Biochemist: The target is 5-hydroxyisourate hydrolase: MNTLSSHVLDTTAGAPASGIAITLTSPNGKRYEGETDEDGRCKTWGVERLAAGTYSLRFHCEEYLLFHHGKSFYPFVDIHFILEEDGGHYHVPLLISPFGFSSYRGS

The starting nanobody, numbered sequentially, is: EVQLVESGGGLVQTGDSLRLSCAASGSTVGLNEAAWFRQAPGKQRELVARVVSEDEIEYADFAKVRFTISRDTAKQTVYLQMSSLRPEDTAVYYCAVEHEIRLYWGQGTQVTVSS

Predicted complex (target, then binder):
Amino acid sequence: MNTLSSHVLDTTAGAPASGIAITLTSPNGKRYEGETDEDGRCKTWGVERLAAGTYSLRFHCEEYLLFHHGKSFYPFVDIHFILEEDGGHYHVPLLISPFGFSSYRGS
Amino acid sequence: EVQLVESGGGLVQTGDSLRLSCAASGSTVGLNEAAWFRQAPGKQRELVARVVSEDEIEYADFAKVRFTISRDTAKQTVYLQMSSLRPEDTAVYYCAVEHEIRLYWGQGTQVTVSS
Repeated sequence: MNTLSSHVLDTTAGAPASGIAITLTSPNGKRYEGETDEDGRCKTWGVERLAAGTYSLRFHCEEYLLFHHGKSFYPFVDIHFILEEDGGHYHVPLLISPFGFSSYRGS
Repeated sequence: EVQLVESGGGLVQTGDSLRLSCAASGSTVGLNEAAWFRQAPGKQRELVARVVSEDEIEYADFAKVRFTISRDTAKQTVYLQMSSLRPEDTAVYYCAVEHEIRLYWGQGTQVTVSS
């Protein structure tokens, strides 16, 4: 019953970060791939429903930060989070810059 | 869809000049967002020069006197003219292009500057 979306914002540029590959890892270790679109959003993972458990999103942001800002402290950013049974839709965005990031559970 | 192939690297002496080329194929790109990076052994990849927009170019501090980035849209090629080369310029040089929200990187070309 759970679904998942993400959104990557480049806080240095004040704009969405497009073309960022994201790996979703499920509790049993199975991996799914997504990519941010022109609005910096990722809504599909090649899987429709997510069971309860601990998940992670790996944001492959290094090349983006290098190309757009010339440097990156991060080779990638991993965000771990918990999905509850029948929790509904989860939104897990990332705010990134070359030397800082934030994430939160959004709406 | 876009492939980038760097060429022009090699072994040179301190003080030499060298021009690197990066040919784009597969799709026509505007080259308004293109860059050269380099990676020395044991170091992170670092910016050398970047075309930010049609009229804006950014150089790393080490490069802004000695290196020049340029483009030939008709040939779909990005260049890096390097002069007064030093041993610390020894690295693999990579070009990168952004096209339709995607980043493309070449395989790199080795530049080795001997004393």

Structural biologist: All structures and effects on binding here are computed predictions, not measurements.

Biochemist: The first step is Glu98His, in the binder's CDR3. What does the glutamate touch?

Structural biologist: It lies against the target's Phe67 and hydrogen-bonds to His68. With histidine, predicted binding is about the same, so the starting design remains the reference. His98 keeps the Phe67 contact but loses the hydrogen bond, which suggests that bond is dispensable here.

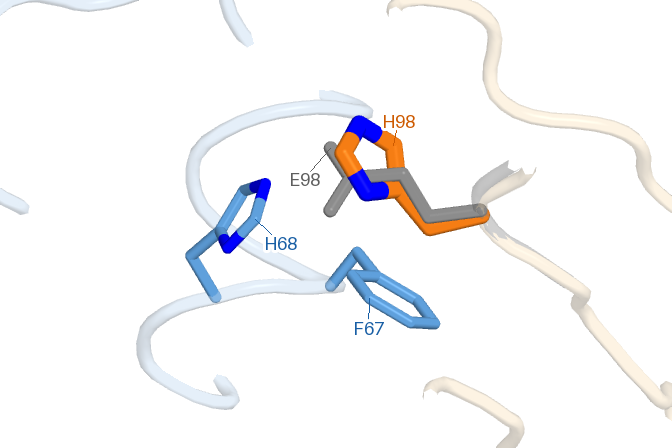
Glu98His beside the target's Phe67 and His68, with the old side chain gray, the new one orange and target residues blue. Throughout, dashed lines are the polar contacts of just the one model drawn; a bond that most other predictions lack is treated as absent in the text.

Biochemist: What about Ile101Glu, also in CDR3?

Structural biologist: Ile101 rests on the target's Ser18, Asp37 and Glu38. The variant is a poorer predicted binder, and the model cannot place it reliably. A likely reason is repulsion between the new carboxylate and those two acidic residues.

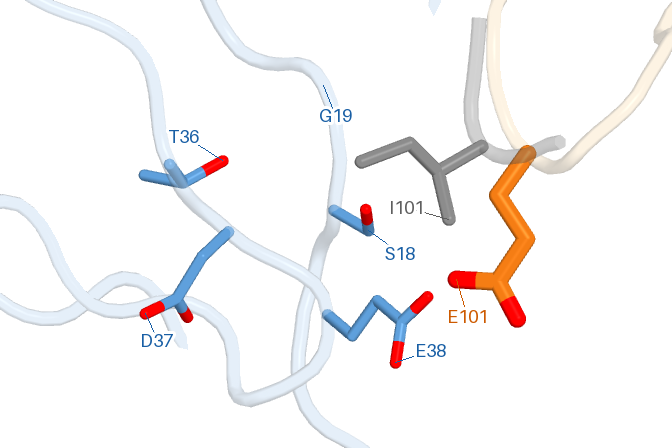
Ile101Glu with the target's Ser18, Gly19, Thr36, Asp37 and Glu38.

Biochemist: How does Ala35Ser/Ala96Pro/Arg102Glu fare?

Structural biologist: Both binder alanines touch the target's Phe67, and Arg102 forms a salt bridge with the target's Glu35. This combination is predicted to destabilize the complex greatly, leaving no dependable binding mode. Glu102 would face a like charge and proline could distort the base of CDR3, but their effects cannot be separated.

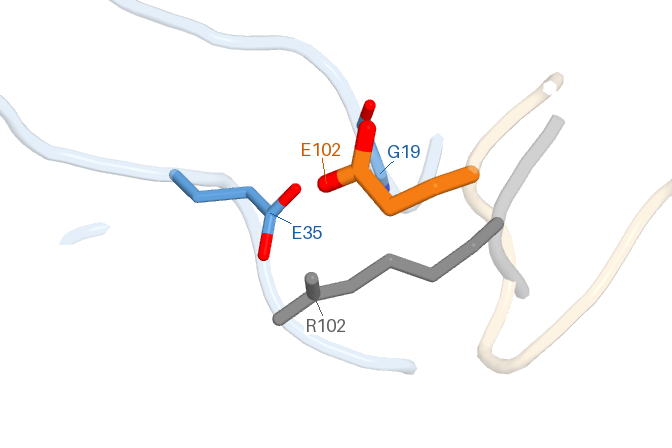
Arg102Glu near the target's Gly19 and Glu35, with the variant overlaid on the earlier design's pose.

Biochemist: And Arg50Tyr/Arg102Lys/Leu103Pro?

Structural biologist: Arg50, in CDR2, grazes the target's Phe67 and His68. Arg102 pairs with the target's Glu35, while Leu103 sits against its Glu63 and Phe67. The modelled interface deteriorates sharply, and the nanobody's position becomes uncertain. Lysine preserves the charge, but proline removes a backbone NH and much of leucine's reach, which may contribute.

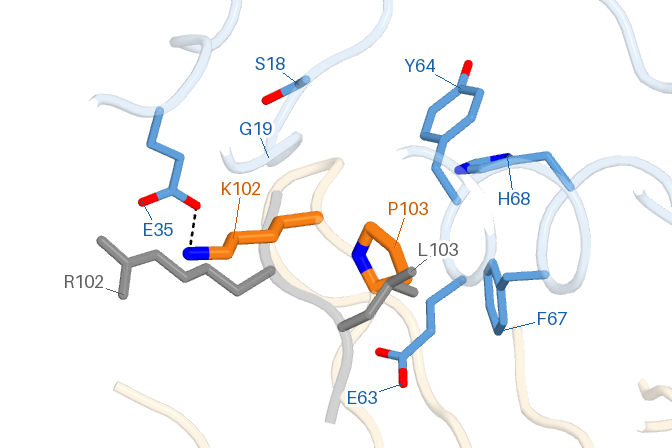
Leu103Pro and Arg102Lys, with target residues including Glu35, Glu63 and Phe67.

Biochemist: What happens with Glu33Tyr/Arg50Thr/Arg102Lys?

Structural biologist: Glu33, in CDR1, contacts the target's Phe67; the arginines are the ones just described. By the model, this variant is far less likely to bind, and no trustworthy arrangement emerges. Tyrosine might crowd the target's Phe67 and threonine might fall short of it, though no single substitution can be blamed.

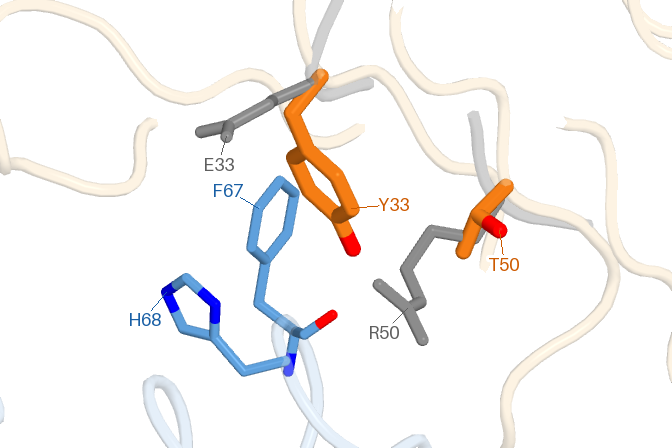
Glu33Tyr and Arg50Thr near the target's Phe67 and His68, with the variant superimposed on the earlier design's pose.

Biochemist: Take Arg102Phe alone. What does that do?

Structural biologist: It replaces the binder's salt-bridge partner for the target's Glu35, and predicted binding is weaker. The ring still lies against that glutamate but offers neither charge nor a hydrogen-bond donor, so contact alone seems insufficient.

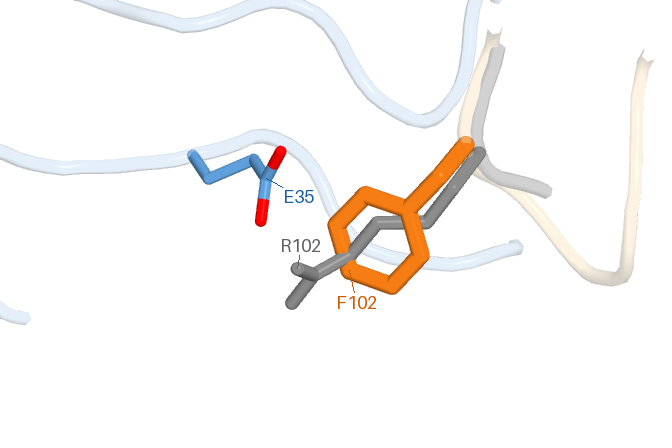
Arg102Phe beside the target's Glu35.

Biochemist: How about Ala96Ile/Arg102His/Leu103Tyr?

Structural biologist: Binder Ala96 and Leu103 both meet the target's Phe67, Leu103 also reaches its Glu63, and Arg102 pairs with its Glu35. The result is a much poorer predicted binder that the model cannot seat with confidence. Two larger side chains may overfill the space around the target's Phe67; the histidine's own effect is unknown.

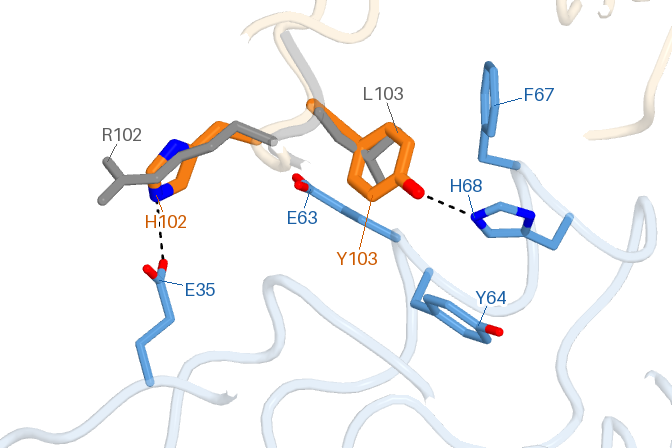
Leu103Tyr and Arg102His with the target's Glu35, Glu63, Tyr64, Phe67 and His68.

Biochemist: What does Ile101Ala do?

Structural biologist: It shortens the side chain resting on the target's Ser18, Asp37 and Glu38, and the modelled interface deteriorates. Ala101 only brushes the target's Ser18, Gly19 and Glu38, while binder Leu103 shifts from the target's Glu63 to Tyr64. Taken with the glutamate result, this suggests position 101 needs uncharged bulk.

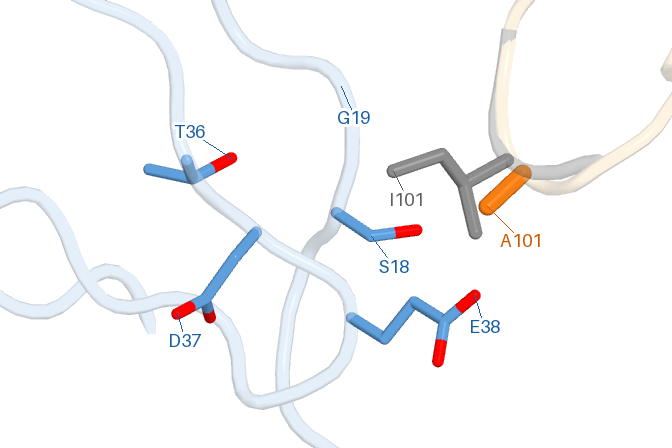
Ile101Ala with the target's Ser18, Gly19, Thr36, Asp37 and Glu38.

Biochemist: And Arg102Val?

Structural biologist: Here too the original arginine pairs with the target's Glu35. The substitution is predicted to destabilize the complex. Val102 makes no consistent target contact, and binder Ile101 loses the target's Asp37. Like phenylalanine, valine has nothing polar to offer a carboxylate, which probably explains the loss.

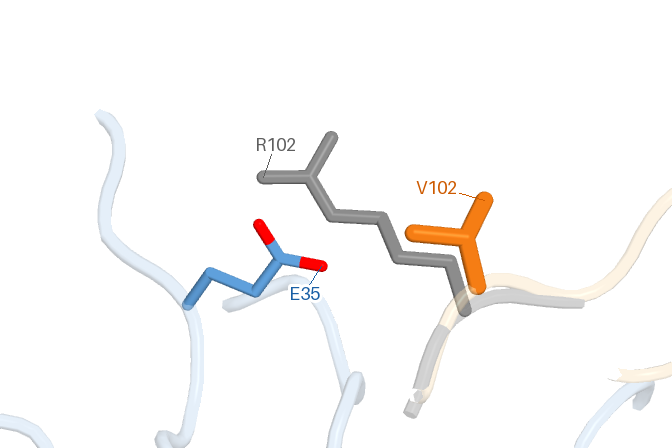
Arg102Val near the target's Glu35.

Biochemist: Moving to CDR1, what about Ala34Leu?

Structural biologist: Ala34 hardly reaches the target's Phe67. Predicted binding is essentially unchanged, and the reference stays. Leu34 has no lasting contact with the target. Elsewhere, binder Gln44 gains a hydrogen bond to the target's Glu62 and a contact with Leu66, and Arg102 settles against the target's Glu35, without any net benefit.

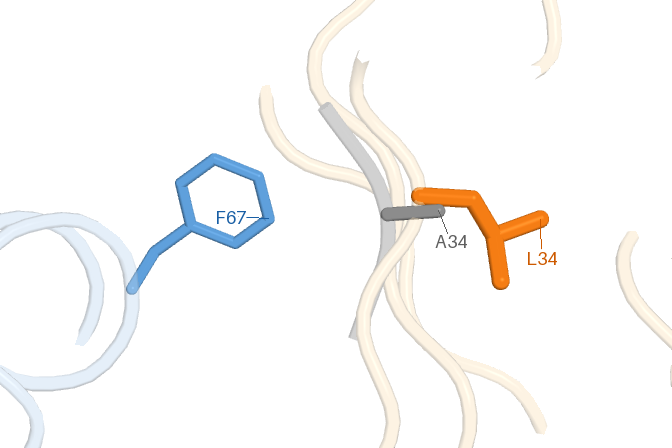
Ala34Leu near the target's Phe67.

Biochemist: What comes of Leu103Phe?

Structural biologist: The leucine touches the target's Glu63 and Phe67. With phenylalanine, the model finds the nanobody less likely to bind. Yet the ring reaches the target's Glu63, Tyr64, Phe67 and His68, and binder Leu47 gains a backbone hydrogen bond with the target's Gly70. Binder Ile101 loses the target's Asp37, so the ring may be displacing CDR3, but the contacts do not clearly explain the result.

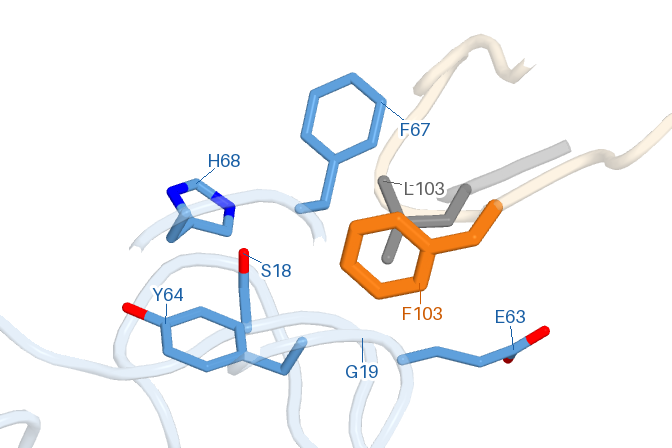
Leu103Phe with target residues including Glu63, Tyr64, Phe67 and His68.

Biochemist: And Ala34Tyr?

Structural biologist: This replaces the alanine that skims the target's Phe67, and the modelled interface is about as good as before. Tyr34 also only skims that ring. Since leucine and tyrosine are both tolerated, this side chain probably points away from the interface.

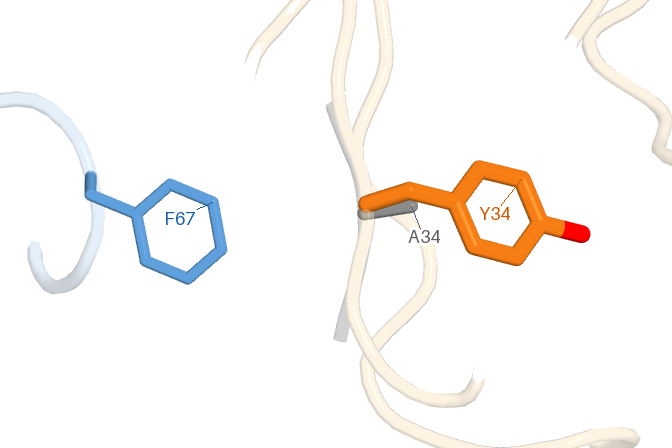
Ala34Tyr near the target's Phe67.

Biochemist: How does Arg50Gly/Ala96Leu/Ile101Ala behave?

Structural biologist: Binder Arg50 lightly touches the target's Phe67 and His68, Ala96 meets its Phe67, and Ile101 covers its Ser18, Asp37 and Glu38. Predicted binding is far weaker, with no reliable placement. Ile101Ala is already unfavorable alone; crowding by Leu96 or removal of the arginine may add to that.

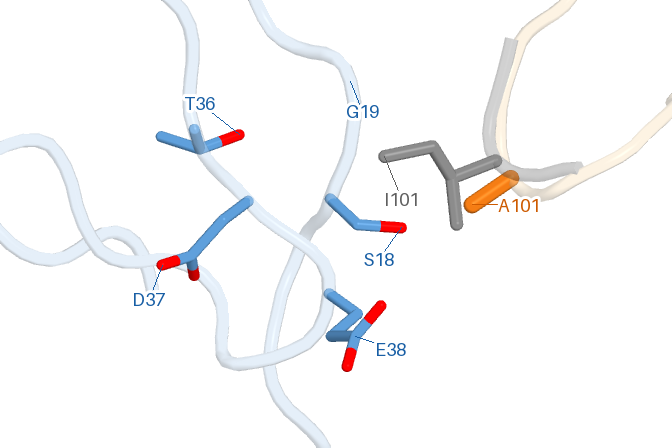
Ile101Ala near the target's Ser18, Asp37 and Glu38, with the variant overlaid on the earlier design's pose.

Biochemist: What about Leu103Ile?

Structural biologist: The leucine lies against the target's Glu63 and Phe67. Its isomer is predicted to stabilize the complex, and this variant becomes the reference. Of those two, Ile103 touches only Phe67, and binder Arg45 loses contact with the target's Leu66. Lost contacts do not explain a gain, but isoleucine's branching near the backbone may steady CDR3 or fit the ring better.

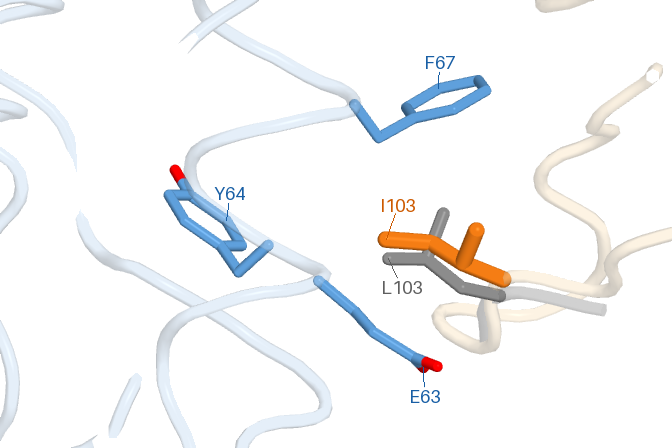
Leu103Ile with the target's Glu63, Tyr64 and Phe67.

Biochemist: On that reference, what does Glu98Tyr/Arg102Lys/Ile103Val do?

Structural biologist: Binder Glu98 touches the target's Phe67 and hydrogen-bonds to His68, Arg102 pairs with the target's Glu35, and Ile103 rests on its Phe67. The variant is a poorer predicted binder, so it is not kept. Tyr98 contacts the target's Phe67 and His68 and hydrogen-bonds to Ser18, Lys102 retains the salt bridge, and Val103 still reaches the target's Phe67. Binder Arg50 loses a contact it has with the target's His68 in this reference. Valine may fill the space less well, but the cause is unresolved.

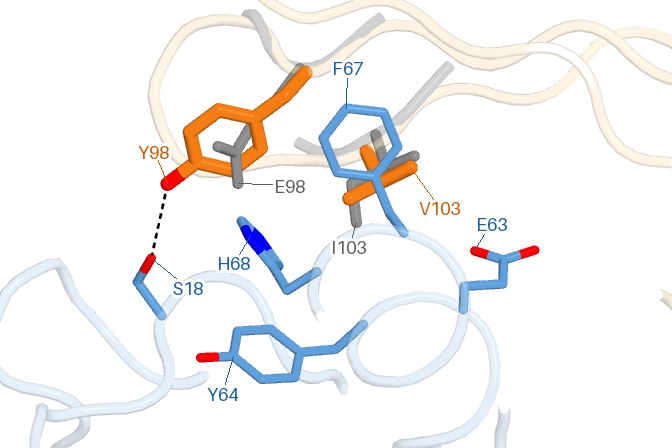
Glu98Tyr and Ile103Val with the target's Ser18, Glu63, Tyr64, Phe67 and His68.

Biochemist: And Glu33Gln/Glu98Lys/Arg102His?

Structural biologist: Both binder glutamates touch the target's Phe67, Glu98 also hydrogen-bonds to its His68, and Arg102 pairs with its Glu35. The modelled interface improves, making this the new reference. Gln33 stays on the target's Phe67, and Lys98 lies along Phe67 and His68, hydrogen-bonding to the latter. His102 touches and hydrogen-bonds to the target's Glu35. Binder Arg50 gives up a hydrogen bond to the target's Phe67 backbone and its packing against His68. Removing two negative charges may suit this acidic surface, though no substitution can be credited individually.

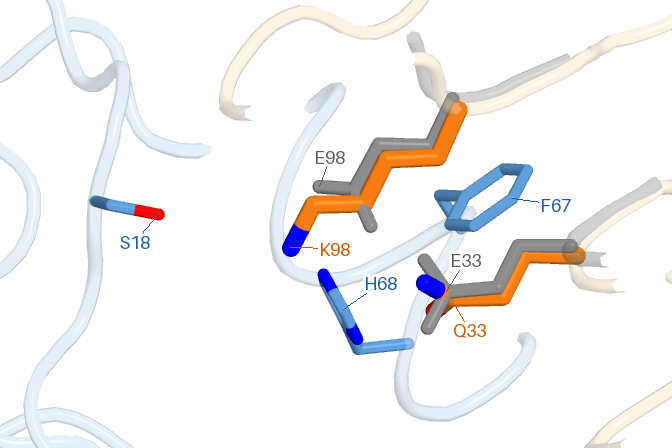
Glu98Lys and Glu33Gln with the target's Ser18, Phe67 and His68.

Biochemist: Which design is best overall?

Structural biologist: That one, carrying Glu33Gln/Glu98Lys/Arg102His/Leu103Ile. It is a far better predicted binder than the start, although confidence in its interface is only moderate.

Its sequence is: EVQLVESGGGLVQTGDSLRLSCAASGSTVGLNQAAWFRQAPGKQRELVARVVSEDEIEYADFAKVRFTISRDTAKQTVYLQMSSLRPEDTAVYYCAVKHEIHIYWGQGTQVTVSS

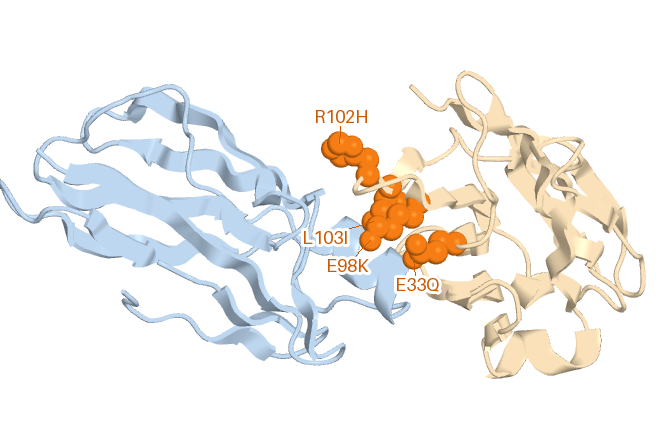
The final complex, with the target pale blue, the binder pale orange and side chains that differ from the start as orange spheres.

Biochemist: So what does this target want from a binder?

Structural biologist: The predictions favor a close fit around the target's helical Phe67, supplied by binder Gln33, Phe37, Ala96, Lys98 and Ile103. At 103, isoleucine does better than leucine, and phenylalanine does worse. Alanine looks safest at 96, although its replacements appear only in combinations. The framework adds support: binder Phe37, Arg45 and Trp105 cover the target's Leu66, and Trp105 hydrogen-bonds to its Glu63. Binder Arg50 and Gln44 hydrogen-bond to the target's backbone at His68 and Ser72, respectively.

On the neighboring patch, the model favors a bulky, uncharged residue such as isoleucine at binder position 101, against the target's Ser18, Gly19 and Glu38. Position 102 appears to need a hydrogen-bond donor, such as arginine or histidine, for the target's Glu35. Binder position 34 tolerates larger residues without benefit. The predictions argue against an acidic or tiny side chain at 101, a nonpolar one at 102, and choosing a larger residue merely because it touches more of the target.